Engineer: The target is a YciI family protein from Demequina: MPAFLIAAHHRGDNPFNLAVDKDPVWADLVALDTDLREAGALIFSRGLHGPDATVSMRIASDLTLAEAPGPLQDEEHWLSGMWLLECADMDEALAWGRRAARAHRCDVEVRPFQGPIPGLTEAAHRASGR

The starting nanobody, numbered sequentially along its chain, is: QVQLQESGGGLVQAGGSLRLSCKASGIILSDYITTWYRQAPGKERELVALIETGGGTATVDSVKGRFTISRDNVQNTVYLEMNNLKPEDTAVYYCNAFNPFELLKYWGQGTQVTVSS

The two are predicted to dock like this:
């Protein structure tokens, strides 16, 4: 079964930050998690620390490294977390991506893995106690 | 066990200042979106300010320029600096920690802020 990354990207003006009541966000995220687990599609979900905890390393043609605090590309729009899915195809992954974006009120990218990951779903079920 | 402990509330005259603290045990606050809410008697609870896991902050318009949220990761504590306080700022202030990916949320017990005219 193919695997997909739903990468959440945060920005300061996310609808999440603008919402005066987080109870609907919580309810939508619980519903998403419930439905993902019932479909057997969720491998895991995890948040990441932001730009302040990031170190970038740029490789030169002579193989020397330039290391710097902060992300490689965009300090105002950064990878904040992810859902790792195993589902039938890209159309299903996109449907989950739309729900994740709406539930979290944040931007997402949906990206397929280059190939299937053998045994990944079974390992995730053991870790979750399911 | 997870605990959020608010402190720093009290009685203050209009124009005064207070610093609220939310100290966490059992979790690392930098893994959470931390939010200050307030609730005045007979009113709905409302968001005041938040700090993201990455350190970015947001405040509602009614307190913008007067309140500042910050985090000390060494002390595992989030602060709300409240300046130029007004009687309408009178409320119980609550700390909330929220992780949308692990679906964890925790509330403190609240601290009373009373601003006399």
């Amino acid at each position: 079964m193919p695997a997909f990354l739903i990468a959440a990207h945060h920005r300061g003006d996310n609808p999440f930050n603008l919402a005066v009541d987080k109870d609907p966000v919580w309810a939508d995220l619980v519903a998403l998690d419930t439905d993902l687990r019932e479909a057997g599609a969720l491998i895991f979900s995890r948040g990441l620390h932001g730009p302040d905890a990031t170190v970038s390393m740029r490789i030169a043609s002579d193989l020397t490294l330039a290391e710097a605090p902060g992300p490689l590309q965009d300090e105002e729009h950064w990878l904040s977390g992810m859902w790792l899915l195993e589902c039938a195809d890209m159309d299903e992954a996109l449907a989950w991506g739309r729900r994740a974006a709406r539930a979290h009120r944040c931007d997402v990218e949906v990206r397929p893995f280059q190939g299937p990951i053998p045994g990944l779903t079974e390992a995730a079920h053991r870790a979750s106690g399911r | 066990q997870v605990q959020l402990q608010e402190s720093g509330g009290g009685l203050v005259q209009a124009g005064g200042s207070l610093r609220l603290s939310c100290k966490a045990s059992g979790i690392i606050l930098s893994d959470y979106i931390t939010t200050w809410y307030r609730q005045a008697p007979g009113k709905e609870r409302e968001l005041v300010a938040l700090i993201e896991t990455g350190g970015g902050t947001a405040t509602v318009d009614s307190v913008k320029g007067r309140f500042t949220i910050s985090r000390d990761n060494v002390q595992n504590t989030v602060y709300l600096e409240m300046n130029n306080l007004k009687p309408e700022d009178t409320a119980v202030y609550y700390c909330n920690a929220f992780n949308p990916f692990e679906l964890l949320k925790y509330w403190g017990q609240g601290t009373q802020v009373t601003v006399s005219s």

Analyst: All structures and outcomes here are computed predictions, with no lab measurement behind them.

Engineer: Is a binder with threonine in place of Phe101, alanine in place of Leu103 and valine in place of Leu104 expected to keep, gain or lose binding?

Analyst: Likely to lose a great deal. In the template, our best design so far, CDR3's Phe101 lies against target strand residues including Gly47, Met82 and Trp83, while Leu103 meets helical Trp26, Leu29 and Asp33. Leu104 only grazes the target. The mutant has no reliable pose, plausibly because smaller side chains leave both surfaces uncovered.

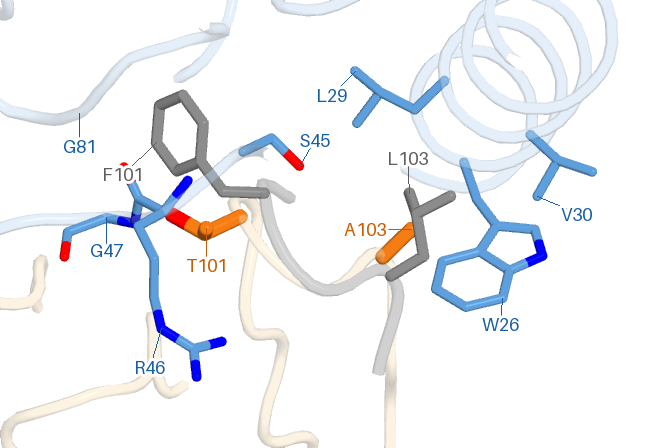
Thr101 and Ala103, overlaid on the template's pose near target Trp26, Leu29 and Gly47, with old side chains gray, new ones orange and target residues blue. Each close-up shows one of several predicted models, with close polar atoms joined by dashes; only those that persist from model to model count as bonds in the text.

Engineer: Estimate whether arginine in place of Asp31, histidine in place of Ala58 and serine in place of Phe101 improve, impair or maintain binding.

Analyst: They likely impair it severely. CDR1's Asp31 hydrogen-bonds to target His49, and CDR2's Ala58 just brushes target Asn17. No convincing complex emerges. Small, polar serine is my main suspect, since it cannot cover what the phenyl ring does.

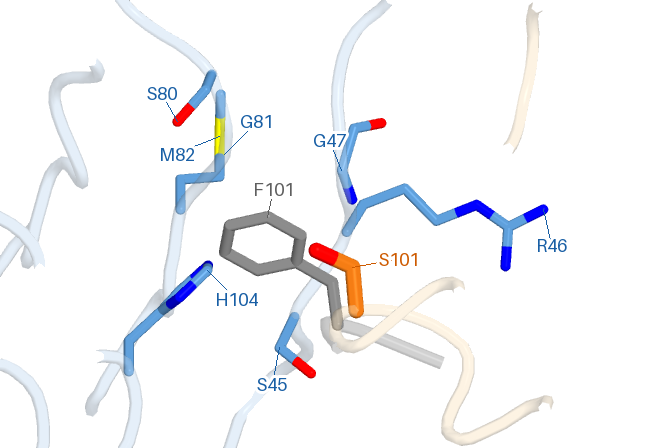
Serine in place of Phe101, near target Arg46, Gly47 and Met82.

Engineer: What consequence do leucine in place of Asp31, proline in place of Ala58 and isoleucine in place of Pro100 have?

Analyst: Essentially none is predicted, so the template stays. Leu31 trades the hydrogen bond to target His49 for packing, and Pro58 settles against target Asn17. Ile100 keeps proline's contact with target His104 and adds Phe16 and Leu29. Losses at the binder's Phe98 and Phe101 may offset these gains.

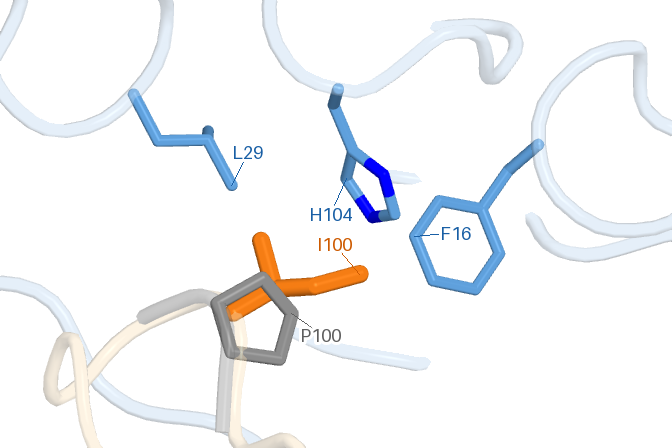
Isoleucine in place of Pro100, with target Phe16, Leu29 and His104.

Engineer: With tyrosine in place of Glu52, threonine in place of Pro100 and aspartate in place of Glu102, does the mutant bind more tightly than the template?

Analyst: No; predicted binding is far weaker. CDR2's Glu52 hydrogen-bonds to target His10 and Asn17, and Glu102 forms a salt bridge with target Arg46. Tyrosine drops the charge, aspartate shortens the reach, and threonine brings a hydroxyl near hydrophobic residues. Without a dependable pose, I cannot separate these effects.

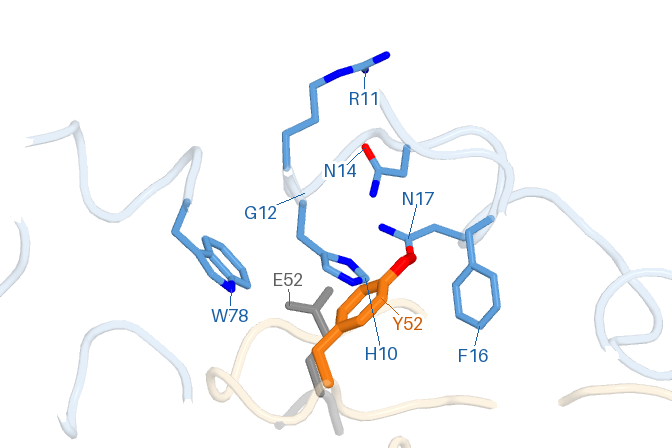
Tyrosine in place of Glu52, near target His10, Asn17 and Trp78.

Engineer: Sort serine in place of Gly54, phenylalanine in place of Pro100 and histidine in place of Phe101 as stronger, weaker or no change.

Analyst: A much weaker binder is predicted, with uncertain placement. CDR2's Gly54 hardly meets the target, so suspicion falls on CDR3. Histidine keeps a ring at 101, but a more polar one, which may suit target Met82 and Trp83 poorly.

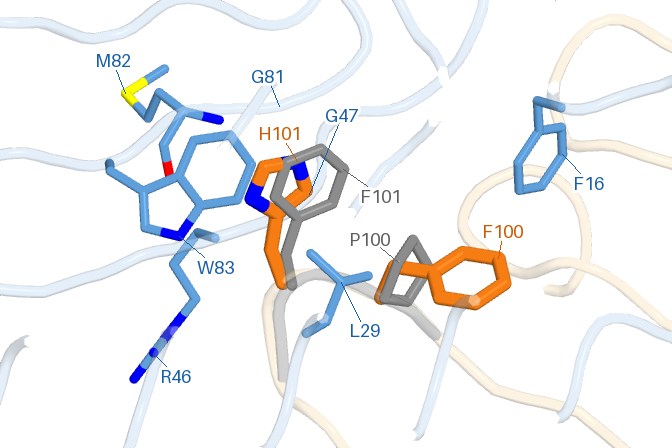
Phe100 and His101, near target Phe16, Leu29, Met82 and Trp83.

Engineer: Might phenylalanine in place of Glu102, valine in place of Leu103 and alanine in place of Leu104 make binding poorer?

Analyst: Yes, poorer binding is expected, and the pose is unresolved. Phenylalanine cannot form the salt bridge to target Arg46, and valine has less reach toward target Trp26 and Leu29. Either could contribute.

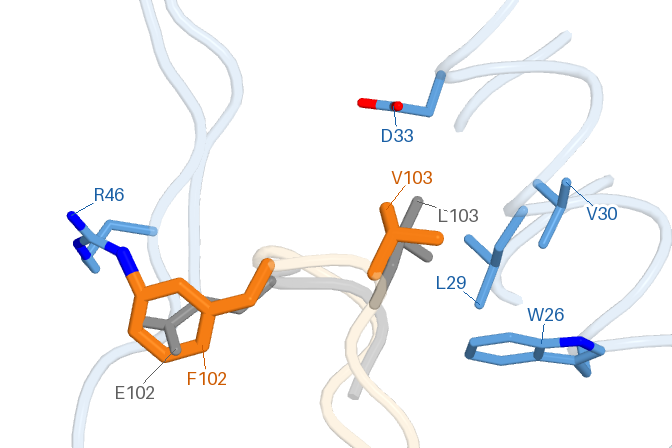
Phe102 and Val103, near target Arg46, Trp26 and Leu29.

Engineer: Do aspartate in place of Glu52, aspartate in place of Gly54 and phenylalanine in place of Pro100 keep, gain or lose binding?

Analyst: Likely to keep it, leaving the template unchanged. The binder shifts, and Phe100 spreads across target Phe16, Lys22, Val25, Trp26 and Leu29 while retaining His104. However, Asp52 loses glutamate's hydrogen bonds, Asp54 makes only glancing contact, and the binder's Phe98 leaves target Phe16 and Val25. The changes may cancel out.

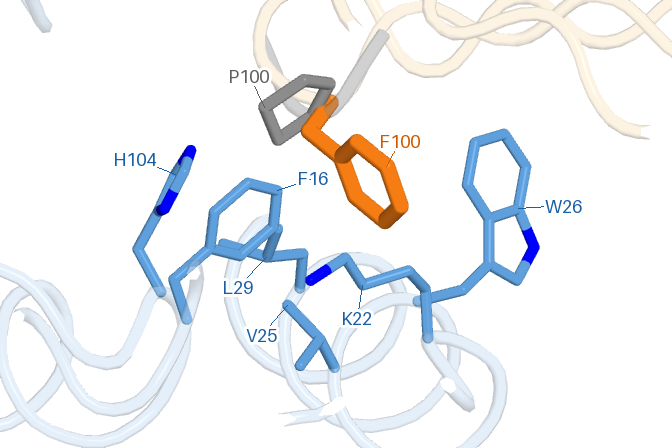
Phenylalanine in place of Pro100, with target Phe16, Val25, Trp26 and Leu29.

Engineer: What is your estimate for phenylalanine in place of Gly55, leucine in place of Phe101 and arginine in place of Lys105?

Analyst: They likely impair binding. Phe55 reaches target Pro51, and Arg105 keeps lysine's contact with target Trp26 while adding a salt bridge to Asp23. Leu101, though, loses target Ala8, Ser80 and the backbone hydrogen bond to Ser45. I infer that hydrophobicity alone cannot replace the flat ring.

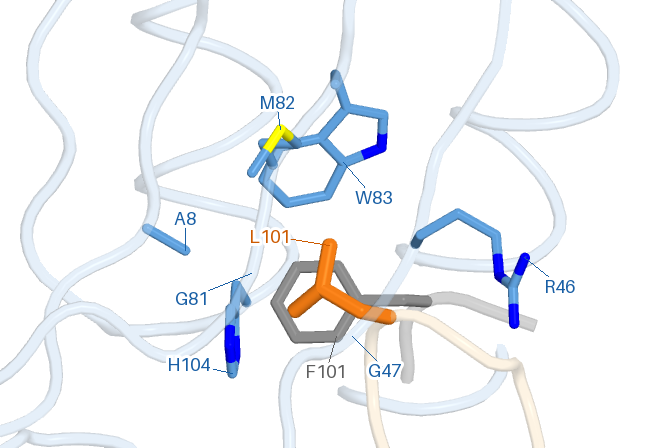
Leucine in place of Phe101, with target Ala8, Gly47, Met82 and Trp83.

Engineer: What follows from threonine in place of Gly54, phenylalanine in place of Pro100 and glutamate in place of Lys105?

Analyst: Predicted binding becomes weaker, with no trustworthy pose. Phe100 is tolerated in an earlier mutant, which points toward the other mutations. Glu105 may repel target Asp23, and branched threonine may restrict CDR2 where glycine is flexible.

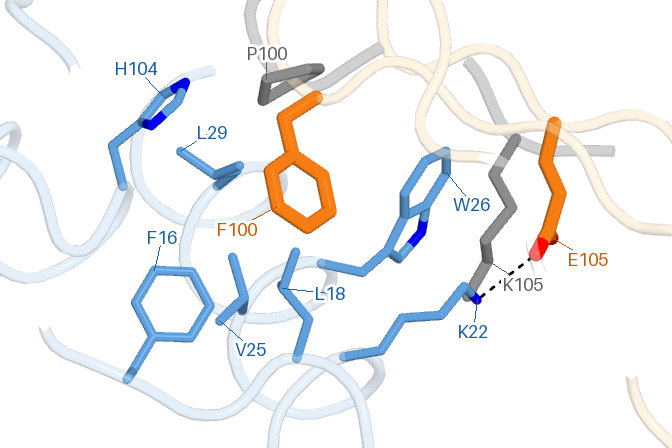
Phe100 and Glu105, near target Phe16, Lys22 and Trp26.

Engineer: Does a mutant with histidine in place of Asp31, proline in place of Glu52 and tyrosine in place of Leu103 bind more tightly?

Analyst: No; modelled binding is weaker. Proline cannot reproduce Glu52's hydrogen bonds, histidine changes the partner for target His49, and tyrosine may crowd target Trp26 and Leu29. These are guesses, since the binder finds no clear position.

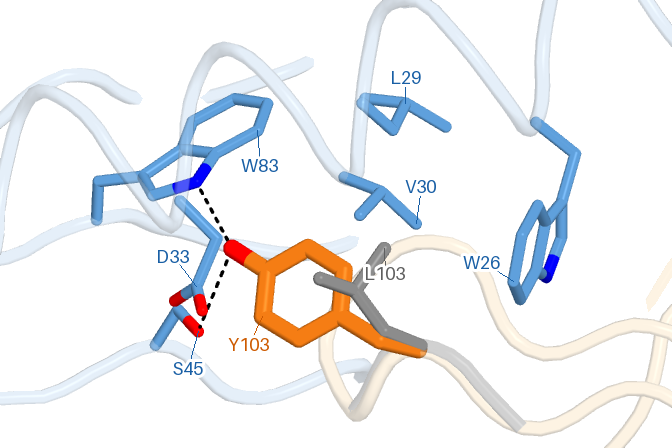
Tyrosine in place of Leu103, near target Trp26, Leu29 and Asp33.

Engineer: Stronger, weaker or no change for leucine in place of Gly54, tyrosine in place of Phe98 and isoleucine in place of Leu103?

Analyst: Far weaker in the prediction, and without a credible pose. CDR3's Phe98 rests on target Phe16, Val25 and Trp26, where an added hydroxyl might be costly to bury. Leu54 adds bulk near target Pro51, while Ile103 changes shape but stays hydrophobic. The cause remains unclear.

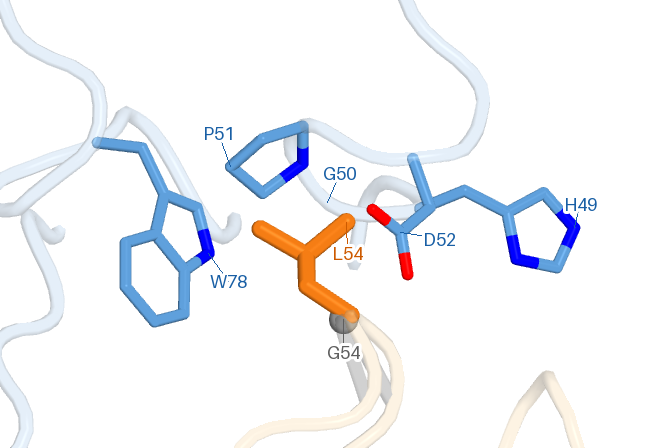
Leucine in place of Gly54, overlaid on the template's pose near target Gly50, Pro51 and Asp52.

Engineer: Might glutamate in place of Asp31, tyrosine in place of Leu50 and tyrosine in place of Phe101 bind more poorly?

Analyst: Yes, much poorer binding is expected, with no settled arrangement. Glu31 lengthens the partner of target His49, and Tyr50 enlarges a CDR2 residue lying against target Asn17. There may also be no room for a hydroxyl at 101, though nothing isolates that.

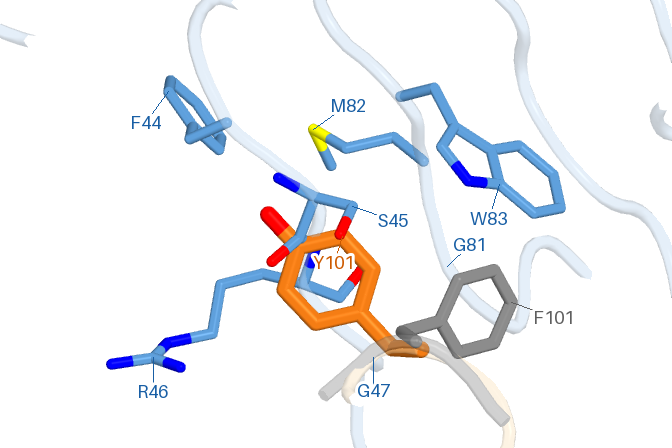
Tyrosine in place of Phe101, overlaid on the template's pose near target Ser45, Gly47 and Trp83.

Engineer: Should leucine in place of Pro100, isoleucine in place of Leu103 and arginine in place of Lys105 keep, gain or lose binding?

Analyst: Likely to gain a great deal, and this mutant becomes the template. Leu100 leaves target His104 for the hydrophobic Phe16, Val25, Trp26 and Leu29. Ile103 keeps leucine's contacts and adds target Val30, while Arg105 pairs with target Asp23.

The pose shifts too: framework Tyr37 hydrogen-bonds to target Asp23, although the binder's Ile33 leaves target Phe16 and Glu52 loses its hydrogen bond to target His10. Ile103 and Arg105 each also appear in a weaker mutant, so the benefit probably depends on the combination, with Phe101 intact.

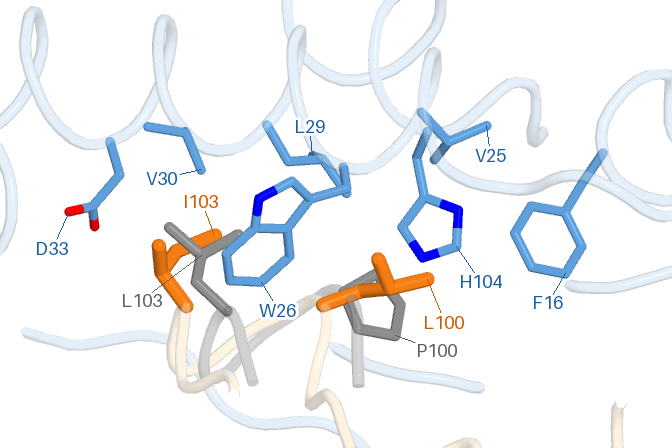
Leu100 and Ile103, with target Phe16, Val25, Trp26, Leu29 and Val30.

Engineer: Do glutamate in place of Leu50, proline in place of Asn99 and tryptophan in place of Leu100 improve, impair or maintain binding?

Analyst: They likely impair it badly, leaving no reliable pose. Glu50 puts a charge where leucine now meets target Val20 and Lys22. Asn99 scarcely contacts the target, but proline could distort CDR3, and tryptophan may overfill Leu100's space.

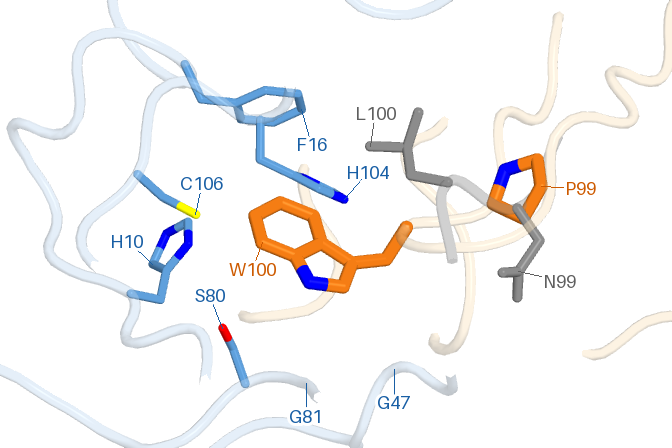
Pro99 and Trp100, near target His10, Phe16 and His104.

Engineer: What consequence do isoleucine in place of Leu50, glutamine in place of Gly56 and leucine in place of Phe98 have?

Analyst: Predicted binding becomes stronger, and all three carry forward. Ile50 keeps target Lys22 but releases Val20, Leu98 keeps target Trp26 but releases Lys22, and position 56 still makes no lasting contact. The binder's Glu52 gains a salt bridge to Lys22, perhaps because removing the ring frees that lysine.

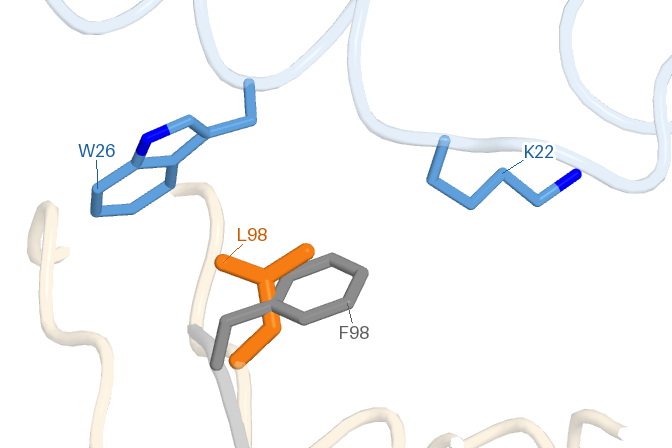
Leucine in place of Phe98, with target Lys22 and Trp26.

Engineer: With glycine in place of Leu98, valine in place of Leu100 and methionine in place of Phe101, is binding tighter than the template's?

Analyst: No; it is predicted to be far weaker. Gly98 loses target Trp26, as does the unchanged Ile103, and Val100 loses target Val25. Met101 gives up target Ala8, His104 and the backbone hydrogen bond to Ser45. Together, these side chains seem to underfill the site.

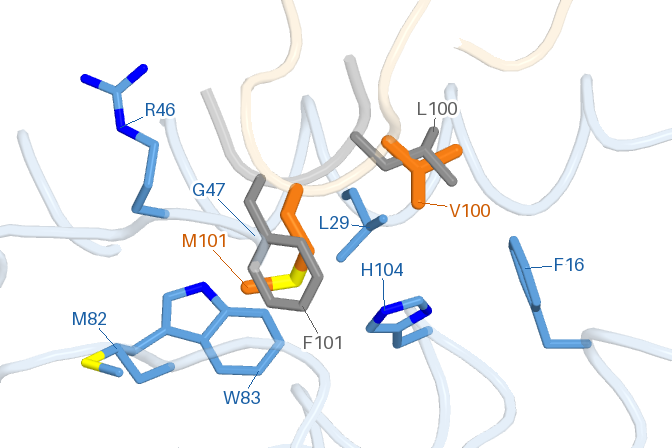
Val100 and Met101, with target Phe16, Leu29, Met82 and Trp83.

Engineer: Which design is best overall?

Analyst: The one carrying Ile50, Gln56, Leu98, Leu100, Ile103 and Arg105. It is predicted to bind far better than the start, with a confidently modelled interface: QVQLQESGGGLVQAGGSLRLSCKASGIILSDYITTWYRQAPGKERELVAIIETGGQTATVDSVKGRFTISRDNVQNTVYLEMNNLKPEDTAVYYCNALNLFEILRYWGQGTQVTVSS

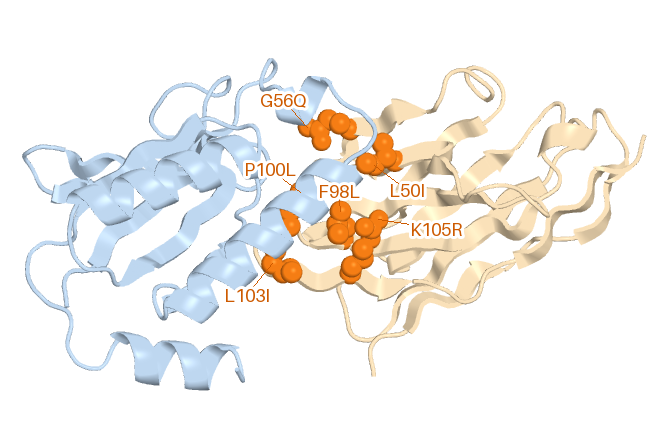
The final complex, with the target pale blue, the binder pale orange and side chains differing from the start as orange spheres.

Engineer: What does this target want from a binder?

Analyst: The predictions favor a hydrophobic CDR3 bordered by charge pairs. Phe101 covers the target's strands, and every mutant replacing it fares worse, though always alongside other mutations. Medium aliphatic side chains at 98, 100 and 103 suit the helical surface around target Trp26 and Leu29.

At the edges, they favor binder Glu102 with target Arg46, Arg105 and Tyr37 with target Asp23, Glu52 with target Lys22, and Asp31 with target His49. They argue against shrinking the hydrophobic core, placing polar groups at 98 or 101, and removing the charge at 102 or reversing it at 105.